# Mutating an antibody Fv against ribosomal protein uL23

The starting design is an antibody Fv whose loops rest against helices and neighbouring segments of large ribosomal subunit protein uL23 from *Methanothermobacter thermautotrophicus*.

Target: MDPYAVIMKPHVTEKSMNLIDQNNELAFVVMRKSTKKDVRRAFEELFAVKVERVNTQVTPRGQKIAYIKLAKEHSAEDIAVKLGVF

Starting design: VH: QVQLVQSGAEVKKPGSSVKVSCKASGGTLSKLEVSWVRQAPGQGLEYLGWIFLNSGNKKYNEKFKGRVTITADKSTSTAYMELSSLRSEDTAVYYCARDEPYRGQPGTPFAYWGQGTMVTVSS VL: DVVMTQSPLSLPVTLGQPASISCRSSQSIDENSFFKNFYWFQQRPGQSPRRLIYKISNRDSGVPDRFSGSGSGTDFTLKISRVEAEDVGVYYCMQDPPGRYTFGQGTKLEIK

Backbone model:
């Protein structure tokens, strides 16, 4: 499965921005049919990090949002900067 | 102005190692990806690996796994590439290059390039 | 692994005439993706490579507007609307498939 098809774009809200700093966690819009395992594998490959956990939810508009917490040795802030979120 | 300055040319014997430095200046330095590429004489570009200076996260081209080591010194904004067990086919110009992050877009690789470091492996 | 195939490998062009370089990827790139992981580089004789085009079609700062990039899926093109003497060199395409940068073999542009 193509990691760029799974990890579609950053999900930027005030909540998700706070999670970067407060919980080493990022939010992304992901492919609707992807599983948490698909998201973990894709994200780890794209960014060369270890993922501690993934939680997903589907919004009322039908978008799937993944909340991706990185292992302590990796920085969600580095990824956010790389992506131009800041 | 963004600059990448590499260490000078080296002549090495087979079986030895070489370590090339790449010092970044200008632009955003604390949040930077440095990539390494080489070019054998008359040949195309060959990717070696990359490193995020801030976190030390790195990835190698599997072709070179075990022979290439990429490191960084965050305090001096310097990346290093070391290639061990040198062979004559490792004779090449070694380049570093850095990304350019933009707001609202993914950072883009190879935006700025160093001047290159010639490494010659001969007996 | 992804393979990037450039065509032609050698491109003699008369000054002032257009030039077109093709690059075919073995892996499709979704142009509507946030990432758009396709790039073009120029290497003039004796110089380091220089990025011309990022994310398929965006020119880097200082790149003349006679250069344009386009494409989708597996087929991508760099065009030079009117070749100038300073355009002599080797041109490379590049794709970033899952954390591994892959370059095409290069296209040598020459003035005939």
């Amino acid at each position: 499965m193509d990691p760029y098809a799974v990890i579609m774009k950053p999900h930027v809200t005030e909540k998700s921005m706070n999670l970067i700093d407060q919980n080493n966690e990022l939010a992304f819009v992901v492919m609707r049919k992807s599983t948490k395992k698909d998201v973990r594998r894709a994200f780890e490959e794209l960014f060369a990090v270890k993922v501690e956990r993934v939680n997903t939810q589907v919004t009322p508009r039908g978008q799937k949002i993944a909340y991706i917490k990185l292992a302590k040795e990796h920085s969600a802030e580095d990824i956010a900067v790389k992506l131009g979120v800041f | 102005q963004v600059q990448l300055v590499q260490s000078g040319a080296e002549v090495k014997k087979p079986g030895s190692s070489v370590k090339v430095s790449c010092k970044a200046s200008g632009g955003t330095l604390s949040k930077l990806e440095v990539s390494w590429v080489r070019q054998a004489p008359g040949q195309g570009l060959e990717y070696l690996g990359w490193i995020f200076l801030n976190s030390g996260n790195k990835k190698y081209n599997e072709k070179f796994k075990g022979r290439v080591t990429i490191t960084a010194d965050k305090s001096t904004s310097t990346a290093y590439m070391e290639l061990s067990s040198l062979r004559s086919e490792d004779t090449a110009v070694y380049y570093c290059a850095r990304d350019e992050p933009y707001r609202g877009q993914p950072g883009t690789p190879f935006a700025y390039w160093g001047q290159g470091t010639m490494v010659t492996v001969s007996s | 692994d992804v393979v990037m195939t450039q065509s032609p490998l050698s491109l003699p062009v008369t000054l002032g005439q257009p030039a077109s370089i093709s690059c075919r990827s073995s892996q499709s790139i979704d142009e509507n993706s946030f990432f758009k992981n396709f790039y073009w580089f120029q290497q003039r004789p004796g110089q380091s490579p220089r990025r011309l085009i990022y994310k398929i079609s965006n020119r880097d700062s200082g790149v003349p507007d006679r250069f344009s990039g386009s494409g989708s899926g597996t087929d991508f093109t760099l065009k030079i609307s009117r070749v100038e003497a300073e355009d002599v060199g080797v041109y490379y395409c590049m794709q970033d498939p899952p954390g591994r940068y892959t370059f095409g073999q290069g296209t040598k542009l020459e003035i005939k």

Numbering is sequential along each chain. Antibody residues are marked heavy or light, and all others belong to the target. The heavy loops gather around target D78 to G84, where heavy E33 forms a salt bridge with K82. The light loops surround target Y4 and reach I7 and L83. All structures and mutation effects here come from prediction, not experiment.

## Round 1: heavy N57→S

Heavy N57→S scores level with the starting design, which remains the running best. Asparagine hydrogen-bonds to target H74 and rests against it, whereas the shorter serine only grazes that area. The H74 contact therefore seems dispensable.

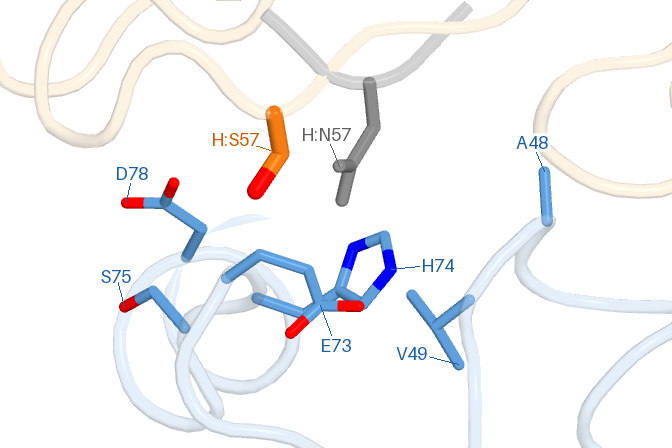
Heavy N57→S near target H74 and D78, with the old side chain gray, the new one orange and target residues blue. Only one of the repeated predictions is pictured each time, with dashes for its possible hydrogen bonds; the description keeps to bonds found in a majority of the models.

## Round 2: light F35→W

With light F35→W, predicted binding is far stronger, and this becomes the running best. Tryptophan keeps phenylalanine's contacts with target Y4, I7 and L83, reaches L46 as well, and hydrogen-bonds to the I7 backbone. The larger ring probably fills this hydrophobic patch better, while its NH supplies a donor that phenylalanine lacks.

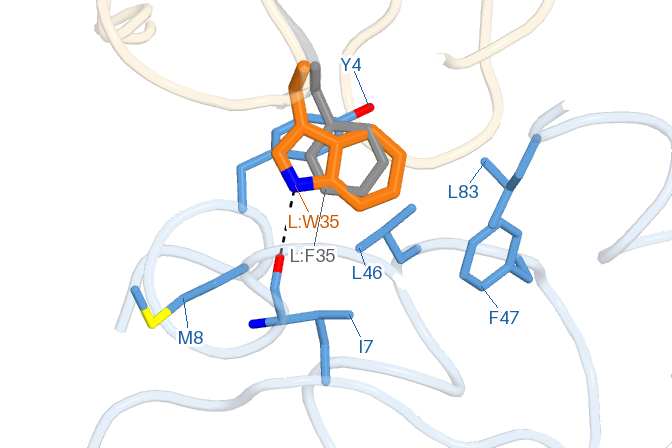
Light F35→W among target Y4, I7, L46 and L83.

## Round 3: light P98→V

Light P98→V ranks worse than the running best and is dropped. Proline lies against target P3, Y4, E45 and L46, but valine retains only P3 and E45. The lost packing may outweigh the polar contacts that the heavy chain gains.

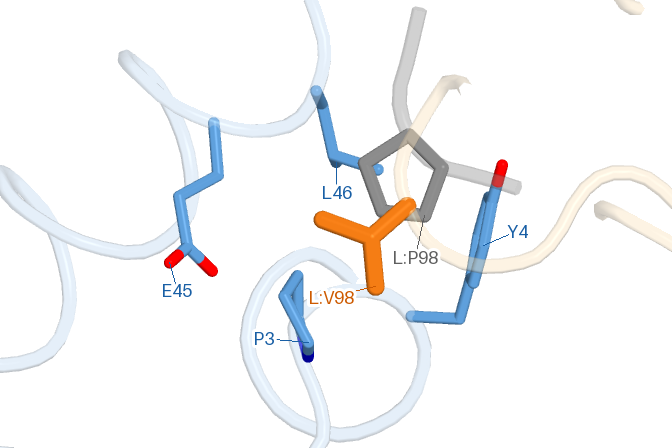
Light P98→V beside target P3, Y4, E45 and L46.

## Round 4: heavy G104→Y / light W35→M

The modelled interface deteriorates with heavy G104→Y / light W35→M, so neither is kept. The antibody shifts, and neither new residue holds a steady contact. Tryptophan's interactions vanish, as do the heavy chain's backbone hydrogen bonds to target G84 and K82. Losing the large ring is a plausible cause, but the mutations cannot be judged separately.

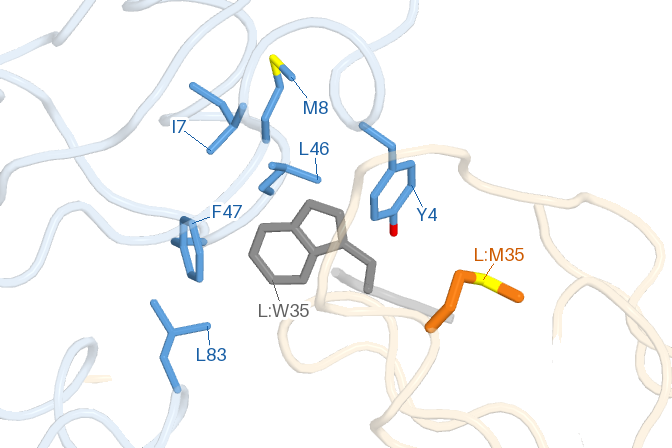
Light W35→M with target Y4, I7, L46 and L83.

## Round 5: heavy G104→F / light P98→R

Heavy G104→F / light P98→R roughly ties with the running best, which stands. Heavy F104 preserves the backbone bond to target G84, so that bond does not require glycine. Light R98 gives up Y4 and L46 but forms a salt bridge with E45 and a hydrogen bond to the M1 backbone. These gains and losses may cancel.

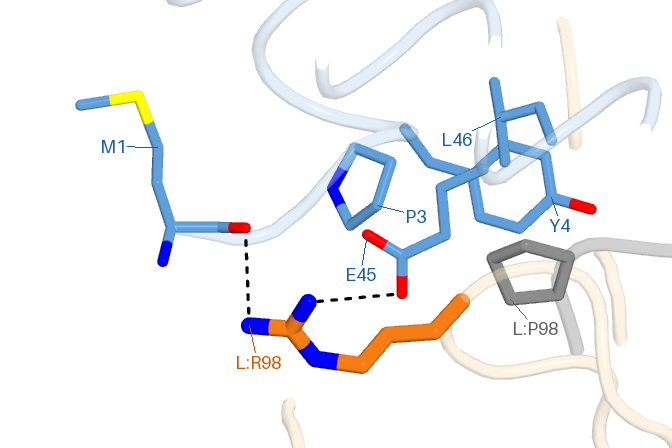
Light P98→R near target M1, P3 and E45.

## Round 6: light Q27→L

Light Q27→L leaves predicted binding essentially unchanged and is not carried forward. Glutamine only brushes target D2, and leucine makes no lasting contact, suggesting that this peripheral position contributes little.

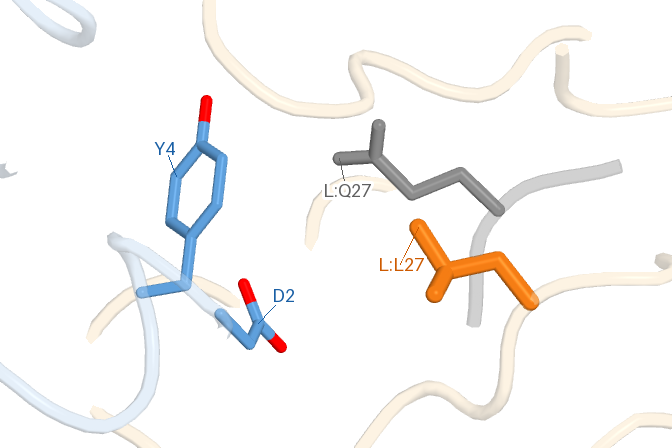
Light Q27→L with target D2 and Y4.

## Round 7: light G99→A

Light G99→A scores below the running best and is discarded. Both residues merely skim target E45, but elsewhere light W35 loses L46 and light N37 loses its hydrogen bond to Y4. Glycine may allow a loop shape that alanine disfavors, although the direct contacts do not settle this.

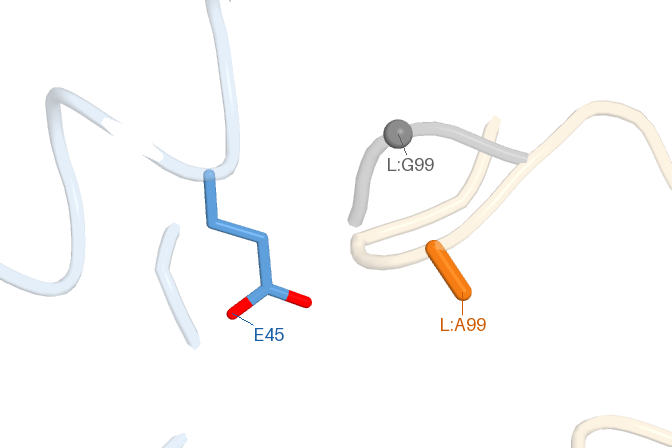
Light G99→A near target E45, with the old binder superimposed on the new pose.

## Round 8: light P98→M

Predicted binding is weaker with light P98→M, so proline stays. Methionine keeps target Y4 but leaves P3, E45 and L46 for F47, K82 and L83. Hydrogen bonds to Y4 from light N37 and the light D96 backbone disappear. The long, flexible side chain seems a poor substitute for proline's compact ring.

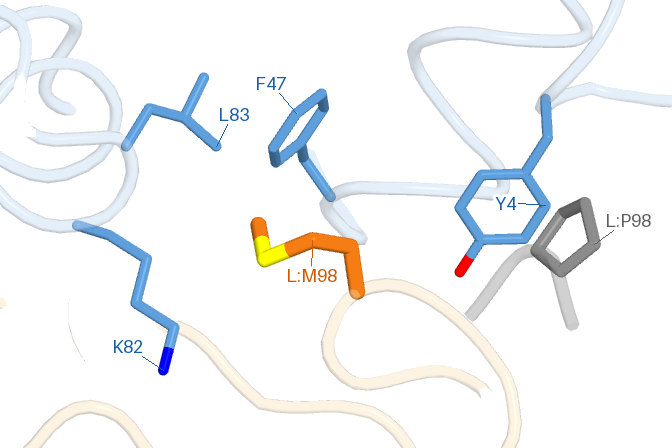
Light P98→M among target Y4, F47, K82 and L83, with the old binder superimposed on the new pose.

## Round 9: light P97→K

Light P97→K comes out behind in the prediction and is set aside. Proline hardly meets target Y4, whereas lysine rests on it and forms a salt bridge with D2. However, light N37 loses its bond to Y4, and heavy P106 leaves L83. Proline's restraint on the loop may matter more than the added contacts.

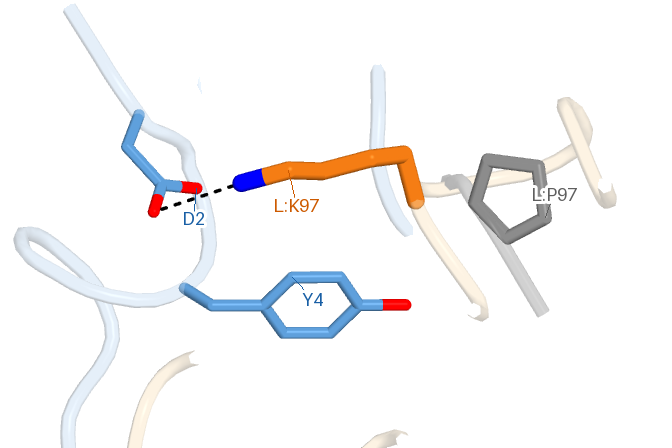
Light P97→K beside target D2 and Y4.

## Round 10: heavy G107→A

The modelled interface improves with heavy G107→A, which joins light W35 in the running best. The backbone hydrogen bond to target K82 persists. Heavy D99 gains a salt bridge with K82 and heavy K59 bonds to the E45 backbone, while light N37 loses its bond to Y4. These same changes accompany poorer designs in rounds 7 to 9, so they cannot alone explain the gain. Alanine may stiffen the loop in a useful shape.

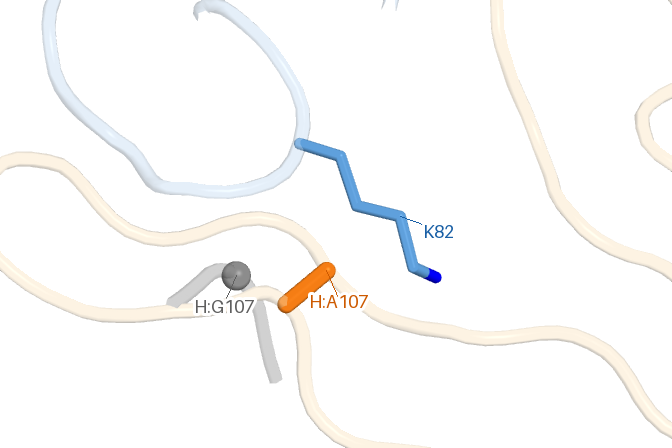
Heavy G107→A beside target K82.

## Round 11: light P98→V

Tried on the updated running best, light P98→V ranks about equal and is not adopted. Valine again loses target L46, but now holds Y4 along with P3 and E45. That may explain the difference from round 3: a mutation's effect can depend on its background.

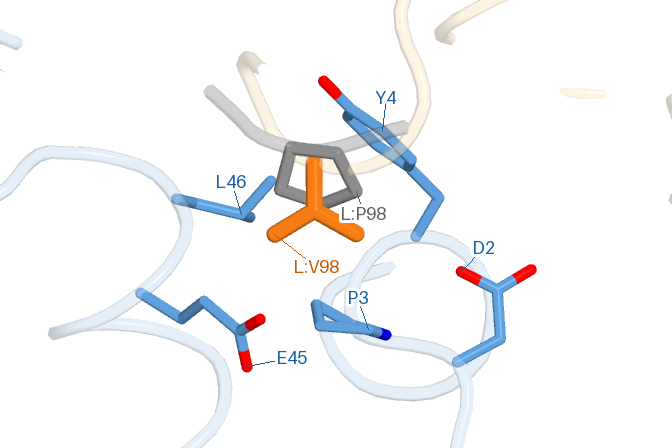
Light P98→V with target P3, Y4, E45 and L46.

## Round 12: heavy V34→I / light P97→R

Heavy V34→I / light P97→R ranks worse, leaving the running best in place. Heavy position 34 has no steady target contact before or after. Light R97 forms a salt bridge with target E45, but neighbouring light P98 loses its packing against P3 and E45. The parallel with round 9 points to the lost proline, though the heavy mutation may contribute.

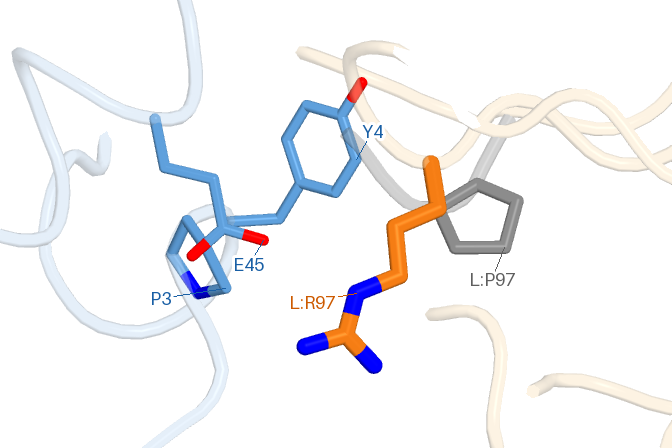
Light P97→R near target P3, Y4 and E45.

## Round 13: light Q27→S / light D96→A

Light Q27→S / light D96→A comes out ahead in the prediction, and both mutations enter the running best. Light S27 has no steady contact. Light A96 hydrogen-bonds to target Y4 through its backbone, where aspartate used its side chain, and light N37 regains its bond to Y4. Removing a charge beside Y4 may help, and round 6 suggests that light position 27 matters little, but neither mutation is tested alone.

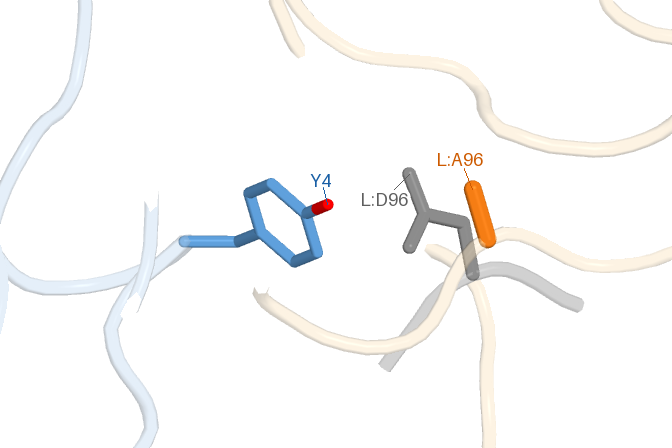
Light D96→A beside target Y4.

## Round 14: light A96→Y

Light A96→Y scores far below the running best and is rejected. Tyrosine keeps the backbone bond to target Y4 and reaches K82. Although some heavy-chain contacts form, heavy W50 and heavy N57 lose their interactions with A48, and heavy N54 loses its bond to D78. The bulky ring probably crowds the interface and disturbs the heavy chain's fit.

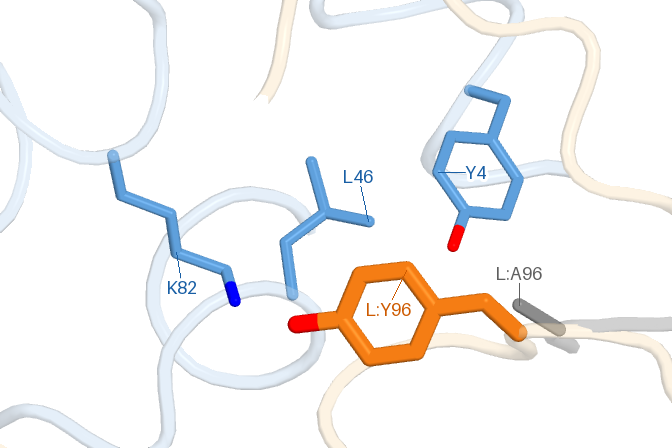
Light A96→Y among target Y4, L46 and K82.

## The resulting design

The best design is that of round 13, carrying heavy G107→A / light Q27→S / light F35→W / light D96→A. It ranks far better than the start, and its interface is predicted with confidence.

Final design: VH: QVQLVQSGAEVKKPGSSVKVSCKASGGTLSKLEVSWVRQAPGQGLEYLGWIFLNSGNKKYNEKFKGRVTITADKSTSTAYMELSSLRSEDTAVYYCARDEPYRGQPATPFAYWGQGTMVTVSS VL: DVVMTQSPLSLPVTLGQPASISCRSSSSIDENSFWKNFYWFQQRPGQSPRRLIYKISNRDSGVPDRFSGSGSGTDFTLKISRVEAEDVGVYYCMQAPPGRYTFGQGTKLEIK

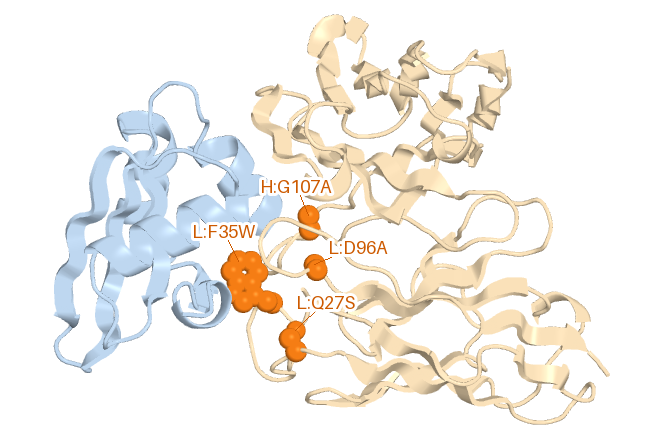
The final complex, with the target pale blue, the binder pale orange and side chains that differ from the start as orange spheres.

## What uL23 wants from a binder

The predictions most clearly favor tryptophan at light 35, covering target Y4, I7, L46 and L83 while bonding to the I7 backbone. Around Y4, they favor a small residue at light 96, a hydrogen-bonding partner at light 37 and compact packing from light P98.

In the modelled heavy chain, the acidic heavy E33 and heavy D99 pair with target K82, while aromatic heavy F52 and heavy W50 rest on K82 and on F47 and A48, respectively. Heavy positions 104 and 107 supply backbone hydrogen bonds, with alanine preferred to glycine at 107.

The predictions argue against a bulky ring at light 96, long basic residues in place of light P97, methionine at light 98 and even alanine in place of light G99. A new salt bridge is not enough to ensure stronger predicted binding when existing contacts are lost.